Side-chain substitutions in a nanobody against a DUF3060 domain-containing protein

The surface that this nanobody covers is a patch of short strands and adjoining loops on a DUF3060 domain-containing protein from the Brucella/Ochrobactrum group. It mixes glycines and small hydrophobic residues with glutamates, a tyrosine and a histidine.

Target sequence: MLKIALLAGSLTLLAAPSSFADEQTIEGVGLGREITCTSGDVGIYGAENNVKLKGECGHVTIHGVSHTVTFENARKLSVSGTDNTVSGGATQNLIVEVSNNQVTATLKKGTDPSILEVSGAENIVNVKVDGPSQFDVSGANHQVTWSLAGGSAEPTISISGADNDVTKAE

Starting nanobody sequence: EVQLVESGGGLVQPGGSLTLSCAASGFTVGISPMAWYRQAPGKKRELVAGINTDGSTVYMDSVKGRFTISRDNAKNSVYLQMNSLRAEDTAVYYCAAFVYLGGFGLYWGQGTLVTVSS

The two are predicted to dock like this:
């Protein structure tokens, strides 16, 4: 995060940083990695990376093309790019944008209701809802399939744009 | 401005060799992941080979042992040595760069055509 630290203006230093020291970054083409989180953030950038995230991650950012990512727990999961496949366990907040991403996860509330945001085009999202949640689906031609963990309230759903399919399974 | 210019494509017989070159400007090759992609008519663009900043490389299965990606930091260039060419290697080949210049970006060259036929 050295170059980004220059934006924060607290500069001299040496690699340190700050909130920045928590992020593990994978940037490359065709890398295979297994990362164990201990509440830290993870960034995955580039193309064709295959990453397994274990443990309790903070904010997981997946940006680029054709990544394959599995995770166990993430406070927030952001998927931005094209043709990414992401599957795993639980997250409080899930953001899927740009196009042709395929994401499967459990939305599990923390202190606040969980959030699903889907935008762009042609994303496929499958979620199991465990606790109060809010969906915001915009853009075009998305397929969002959701189900409830027993006893959970139905999500509050807002749909805009064109040809978006948001369907309760079972 | 980031620019990638491919060269070295052409017509070659099966079993032959070609070297593709990608000259980069507007960024430093050695500090960015670089890749070659290809796209045959009617098919999706696919990764052929990549080279990361630490020098590690990746290849699609069908080209392993036949193709070699390399870079020359002094010439700010990336190469694809293609040996034992087959008809199925016929495609437009694109150089790609994953560059951070105040924002993360994916940049493509214009492509160079490789035709493998008798």
């Amino acid at each position: 995060m050295l170059k980004i630290a220059l934006l924060a203006g607290s500069l001299t230093l040496l690699a340190a940083p700050s909130s920045f020291a928590d992020e593990q970054t994978i940037e490359g083409v065709g890398l295979g990695r297994e990362i164990t989180c201990t509440s830290g953030d993870v960034g995955i950038y580039g193309a064709e990376n295959n990453v397994k995230l274990k443990g309790e991650c903070g904010h997981v950012t997946i940006h680029g093309v054709s990544h394959t990512v599995t995770f166990e727990n993430a406070r927030k999961l952001s998927v931005s790019g094209t043709d990414n496949t992401v599957s795993g366990g639980a997250t409080q907040n899930l953001i899927v944008e740009v196009s042709n991403n395929q994401v499967t996860a459990t939305l599990k509330k923390g202190t606040d209701p969980s959030i699903l945001e889907v935008s762009g085009a042609e994303n496929i999202v499958n979620v199991k809802v465990d606790g109060p949640s809010q969906f915001d689906v915009s853009g075009a031609n998305h397929q969002v399939t959701w189900s409830l963990a027993g006893g959970s309230a139905e999500p509050t759903i807002s749909i805009s744009g064109a040809d978006n399919d948001v369907t309760k399974a079972e | 401005e980031v620019q990638l210019v491919e060269s070295g494509g052409g017509l070659v017989q099966p079993g032959g060799s070609l070297t593709l070159s990608c000259a980069a400007s507007g960024f430093t090759v050695g500090i960015s992941p670089m890749a070659w992609y290809r796209q045959a008519p009617g098919k999706k663009r696919e990764l052929v080979a990549g080279i990361n900043t630490d020098g590690s490389t990746v290849y699609m299965d069908s080209v392993k042992g036949r193709f070699t990606i390399s870079r020359d930091n002094a010439k700010n260039s990336v190469y694809l040595q293609m040996n034992s060419l087959r008809a199925e290697d016929t495609a437009v080949y694109y150089c790609a760069a994953f560059v951070y210049l105040g924002g993360f970006g994916l940049y493509w060259g214009q492509g160079t055509l490789v035709t493998v036929s008798s």

Nothing here is measured in a lab: the structures are predictions, and each effect is judged from the computed interface. Residues are numbered sequentially along each chain, not by an antibody scheme.

In the starting design, Pro33 of CDR1 rests against target Glu27 and Gly28, and framework Leu47 against target Val29 and Glu48. From CDR2, Asn52 and Val58 meet the stretch around target Val29. From CDR3, Phe98 covers target Val29, Gly46 and Ala47, while Phe104 reaches target Tyr45, Gly46 and His63. This design is the initial running best.

The first candidate changes phenylalanine 104 to tyrosine in the binder's CDR3, and is predicted to strengthen binding. The ring stays against target Tyr45, leaves Gly46 and now meets Glu27, while a backbone hydrogen bond links the residue to target His63. Elsewhere, binder Leu106 comes into contact with target Val65. A ring with a polar hydroxyl plausibly suits a site bordered by a glutamate, although no hydrogen bond from that hydroxyl is seen. Tyr104 is carried forward.

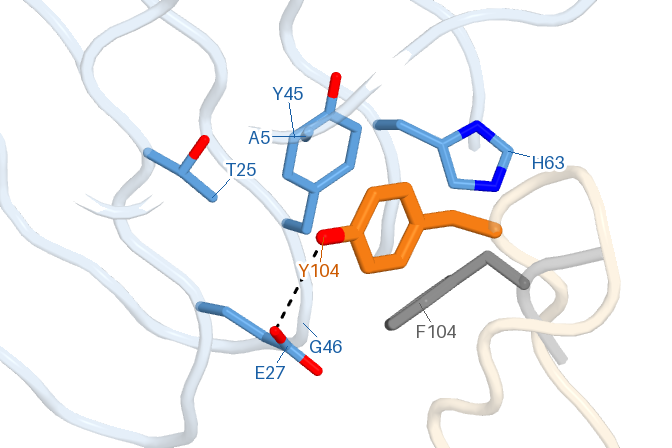
Phenylalanine 104 to tyrosine, with the old side chain in gray, the new one in orange, and target residues including Glu27, Tyr45 and His63 in blue. The close-ups each come from a single predicted structure, whose polar contacts are dashed; a bond that most other predictions lack is treated as absent in the text.

In CDR2, changing asparagine 52 to leucine makes the modelled interaction much weaker. The asparagine lies against target Gly28 and hydrogen bonds to the backbone of target Val29, whereas with leucine the model cannot place the binder reliably. Leucine is similar in size but has no polar group, so loss of that bond is a likely cause. Asn52 stays.

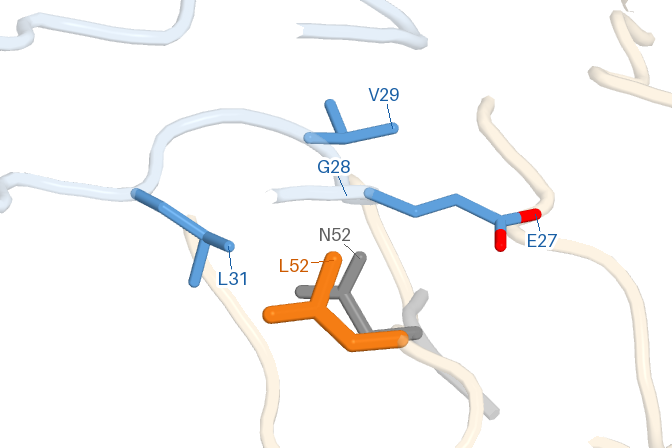
Asparagine 52 to leucine, shown with target Glu27, Gly28, Val29 and Leu31.

The substitution of leucine 106 to phenylalanine, in CDR3, is predicted to be neutral. Either side chain contacts target Val65, and the larger ring finds no additional partner in this setting. The running best keeps its leucine.

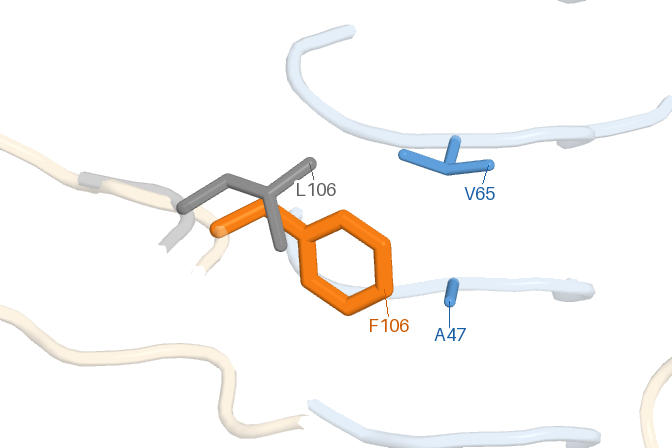
Leucine 106 to phenylalanine, beside target Ala47 and Val65.

A candidate taking glycine 50 to lysine in CDR2 is far less likely to bind, by the model. The glycine only grazes target Val29, and the lysine variant has no dependable predicted arrangement. There is probably too little room here for a long, charged side chain, even though the target has acidic residues nearby. Gly50 is retained.

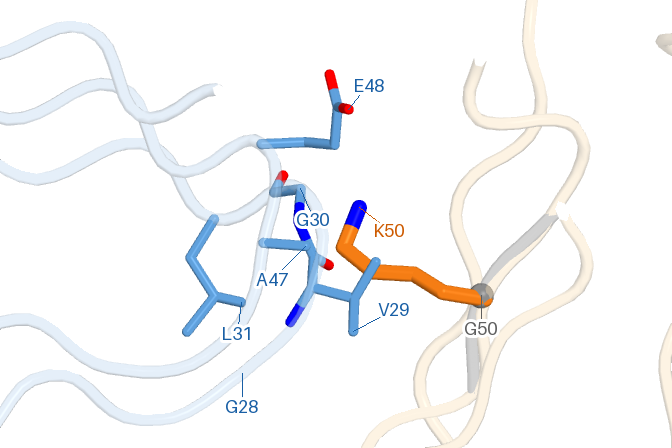
Glycine 50 to lysine, with the variant laid onto the earlier design's pose, near target Val29, Gly30, Ala47 and Glu48.

Changing tyrosine 100 to valine in CDR3 is predicted to be tolerated, with no clear gain. The tyrosine has no consistent contact with the target, so its ring appears dispensable. The valine just brushes target Glu27, and binder Tyr104 now also leans on target His63, but these additions make no evident difference. The substitution is not kept.

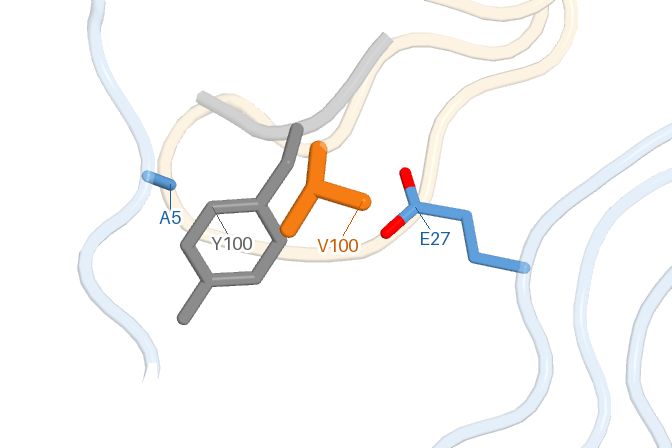
Tyrosine 100 to valine, with the old binder laid onto the new pose, near target Ala5 and Glu27.

Back in CDR2, asparagine 52 to glycine is predicted to be strongly deleterious. It removes the side chain that touches target Gly28 and bonds to the Val29 backbone, and no trustworthy complex results. Glycine cannot crowd the site, which suggests that the asparagine supplies something the interface needs. Added loop flexibility may also contribute. The running best is unchanged.

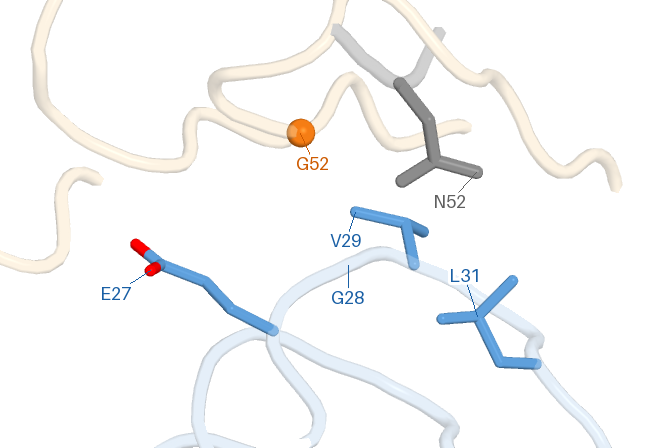
Asparagine 52 to glycine, alongside target Glu27, Gly28, Val29 and Leu31.

At the same position, asparagine 52 to valine is predicted to weaken binding greatly. The model settles on no convincing placement, so there are no new contacts to compare. Valine is compact and hydrophobic, but its side chain cannot hydrogen bond to the backbone of target Val29, and filling the space is apparently not enough. This candidate is set aside.

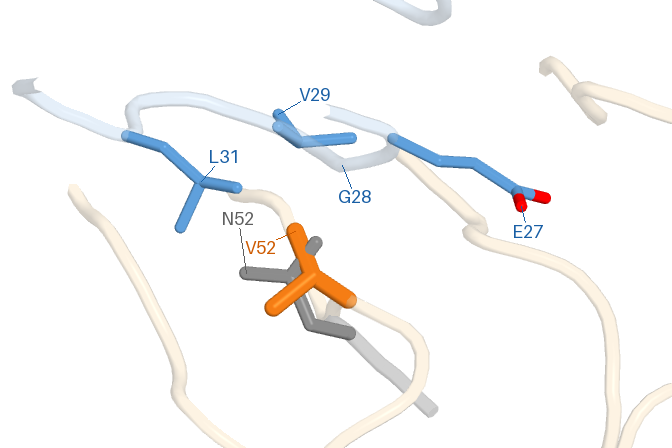
Asparagine 52 to valine, with the variant superimposed on the earlier design's pose, beside target Gly28, Val29 and Leu31.

With phenylalanine 98 changed to asparagine in CDR3, the modelled interaction gets weaker. The phenyl ring spreads over target Val29, Gly46 and Ala47, while the variant's position on the target is uncertain. The short amide presumably gives up that coverage without reaching a partner that could compensate. The running best is left as it is.

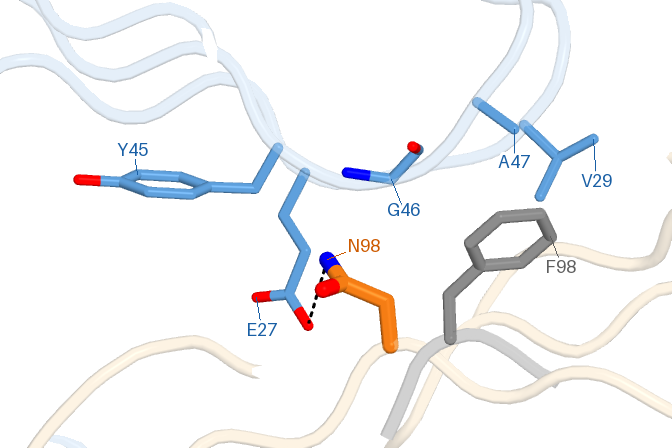
Phenylalanine 98 to asparagine, among target Glu27, Val29, Tyr45, Gly46 and Ala47.

Also in CDR3, glycine 105 to proline is predicted to be damaging. The glycine makes no lasting target contact, and the proline only skims target His63, but the whole binder shifts. Binder Tyr104 loses its contacts with target Glu27 and Tyr45 and its backbone hydrogen bond to His63, while binder Tyr100 moves against Tyr45. Proline restricts the backbone, and it probably disturbs the loop shape that presents Tyr104. Gly105 stays.

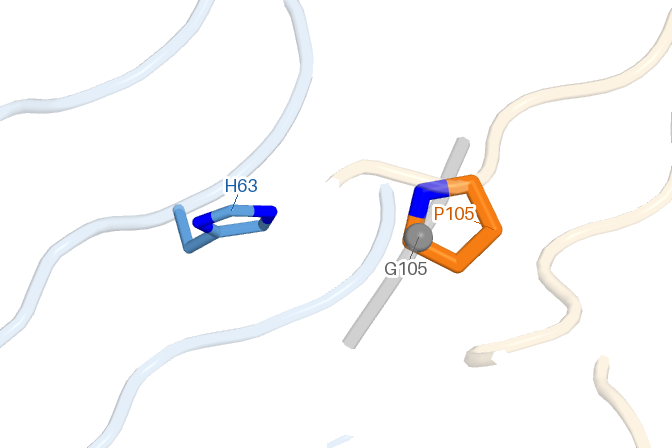
Glycine 105 to proline, next to target His63.

Taking valine 58 to isoleucine in CDR2 leaves predicted binding about the same. Both of these branched hydrophobic side chains sit against target Val29 and Gly30. The extra carbon seems to fit but reaches nothing new, and the running best keeps Val58.

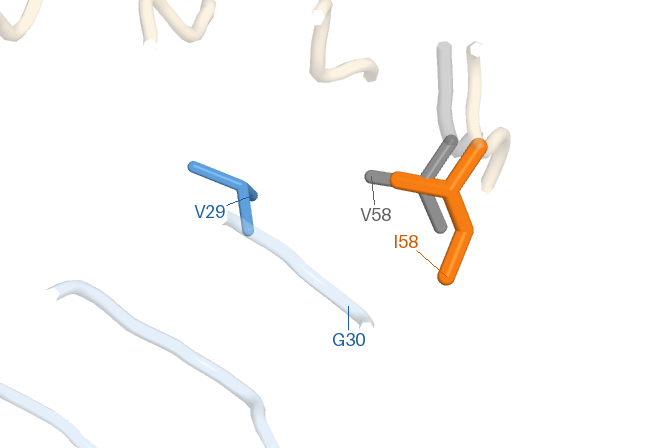
Valine 58 to isoleucine, with target Val29 and Gly30.

The candidate that changes asparagine 52 to glutamine is less likely to bind, by the model, though the drop is smaller than with leucine, glycine or valine. The complex is too uncertain to show whether the bond to the target's Val29 backbone survives. Glutamine keeps the amide but carries it one carbon farther out, suggesting that reach matters here as well as chemistry. Asn52 is kept.

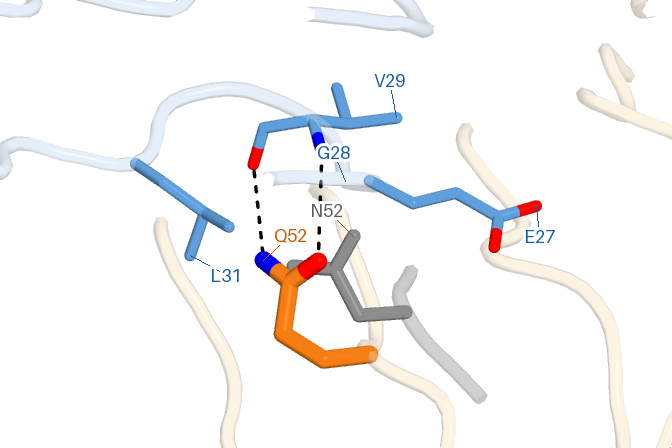
Asparagine 52 to glutamine, near target Glu27, Gly28, Val29 and Leu31.

In CDR3, phenylalanine 98 to glutamine is predicted to be advantageous. The ring's contacts with target Val29 and Ala47 go. The glutamine instead lies along target Glu27, Tyr45 and Gly46, hydrogen bonding to Glu27 and to the backbone of Gly46. Elsewhere, framework Tyr37 gains contact with target Glu48, binder Asn52 draws away from target Gly28, and binder Tyr104 loses its backbone bond to target His63. The new hydrogen bonds probably help outweigh these losses. Since asparagine at this position is predicted to weaken binding, the amide seems to need glutamine's extra length to reach its partners. Gln98 joins Tyr104 in the running best.

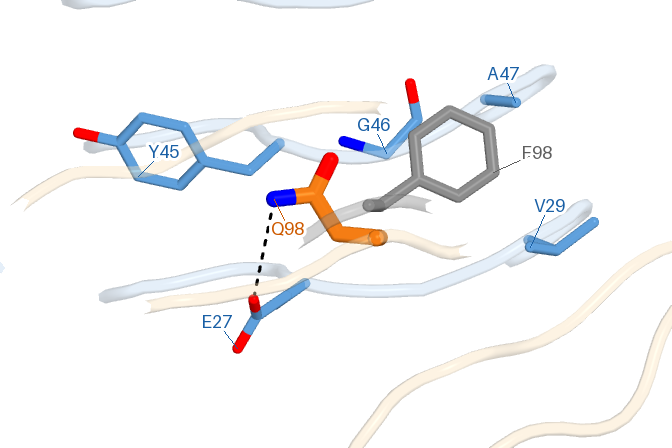
Phenylalanine 98 to glutamine, shown with target Glu27, Val29, Tyr45, Gly46 and Ala47.

On this background, asparagine 52 to aspartate in CDR2 is predicted to be severely damaging. The asparagine's remaining contact is its hydrogen bond to the backbone of target Val29, and the aspartate variant yields no credible bound structure. Aspartate has nearly the same shape, but its charged side chain cannot donate a hydrogen bond. Loss of the donor, a negative charge near target Glu27, or both could explain the result. The substitution is dropped.

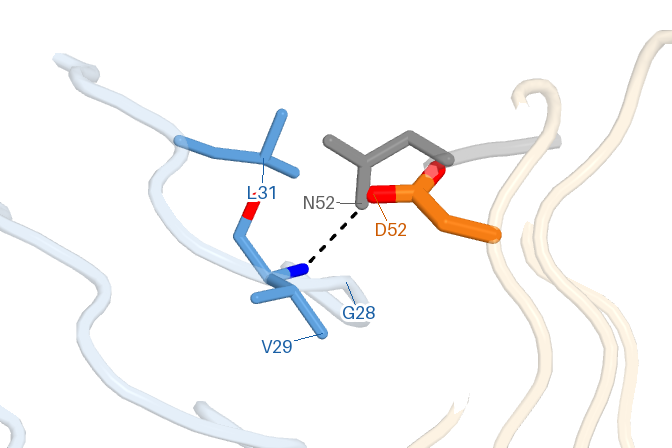
Asparagine 52 to aspartate, beside target Gly28, Val29 and Leu31.

The CDR3 substitution of leucine 106 to phenylalanine, now made alongside Gln98, is predicted to be beneficial. Leucine meets only target Val65, whereas the ring keeps that contact and extends over target Gly46 and Ala47. The earlier, neutral candidate with this substitution differs only in having Phe98, which itself covers those target residues in the starting design. Glutamine at position 98 therefore seems to leave room for a ring arriving from position 106. Phe106 is carried forward.

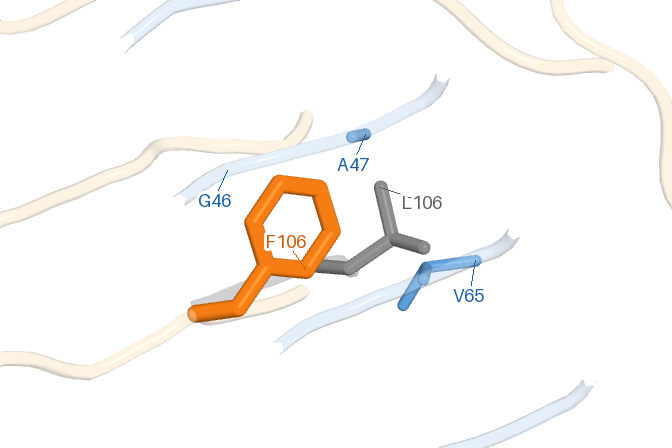
Leucine 106 to phenylalanine, with target Gly46, Ala47 and Val65.

Changing tyrosine 104 to valine in CDR3 is predicted to weaken binding sharply. The tyrosine rests on target Glu27 and Tyr45, while the valine touches Tyr45 and His63 and no longer reaches Glu27. Binder Gln98 also loses its hydrogen bond to that glutamate. The large ring may thus both cover the target surface and help hold the neighbouring polar contact in place. Tyr104 remains.

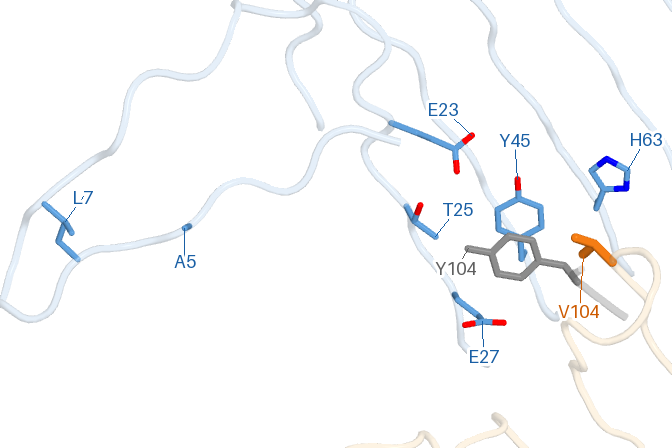
Tyrosine 104 to valine, with target residues including Thr25, Glu27, Tyr45 and His63.

When the substitution is tyrosine 104 to threonine, the modelled interaction again gets much weaker. Threonine contacts only target His63, giving up both Glu27 and Tyr45. A hydroxyl on a short, branched side chain apparently cannot stand in for the reach and broad face of the aromatic ring. This candidate is not carried forward.

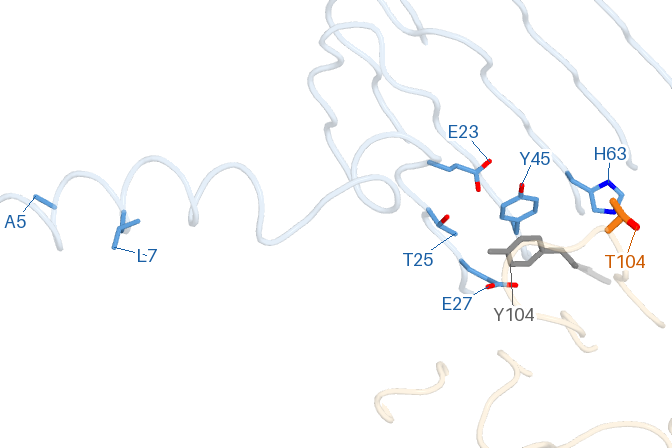
Tyrosine 104 to threonine, near target Thr25, Glu27, Tyr45 and His63.

The best design overall combines phenylalanine 98 to glutamine, phenylalanine 104 to tyrosine and leucine 106 to phenylalanine, all in CDR3. By the model it is far more likely to bind than the starting design, and its interface is predicted with confidence.

Final nanobody sequence: EVQLVESGGGLVQPGGSLTLSCAASGFTVGISPMAWYRQAPGKKRELVAGINTDGSTVYMDSVKGRFTISRDNAKNSVYLQMNSLRAEDTAVYYCAAQVYLGGYGFYWGQGTLVTVSS

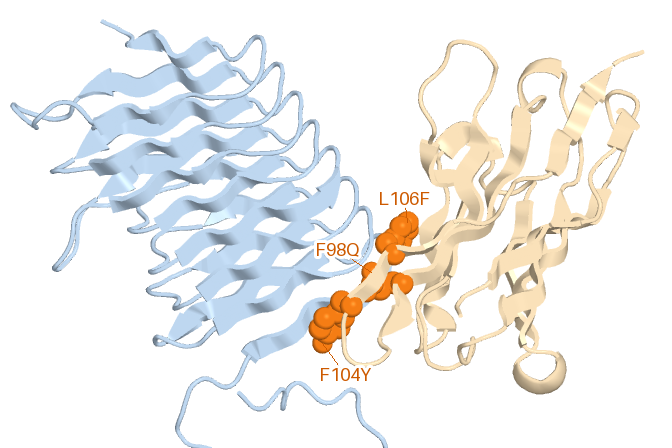
The whole final complex, with the target in pale blue, the binder in pale orange and the side chains that differ from the start as orange spheres.

For this target, the predictions favor amides of the right length against exposed backbone, with aromatic rings covering the surface alongside. At binder position 52 they favor asparagine, bonded to the backbone of target Val29, over every replacement tried. At position 98 they favor glutamine, which reaches target Glu27 and the Gly46 backbone. Position 104 does best with tyrosine against target Glu27 and Tyr45. Position 106 does best with phenylalanine over target Gly46, Ala47 and Val65, an advantage that appears only alongside Gln98.

Around these positions, binder Ala35, Leu47 and Val58 gather about target Val29, with isoleucine serving about equally at 58. Binder Pro33 lies on target Glu27 and Gly28, framework Tyr37 hydrogen bonds to target Glu48, and framework Trp108 meets target Val65. Of these supporting residues only Val58 is varied, so the roles of the others rest on the modelled structure alone. Position 100 contributes little and tolerates valine.

The predictions argue against a hydrophobic, acidic, longer or absent side chain at binder position 52, a shorter amide at 98, and small branched residues at 104. They also favor keeping the binder's glycines over lysine at 50 and proline at 105, where those small residues hardly touch the target but probably provide the room and loop shape that the interface needs.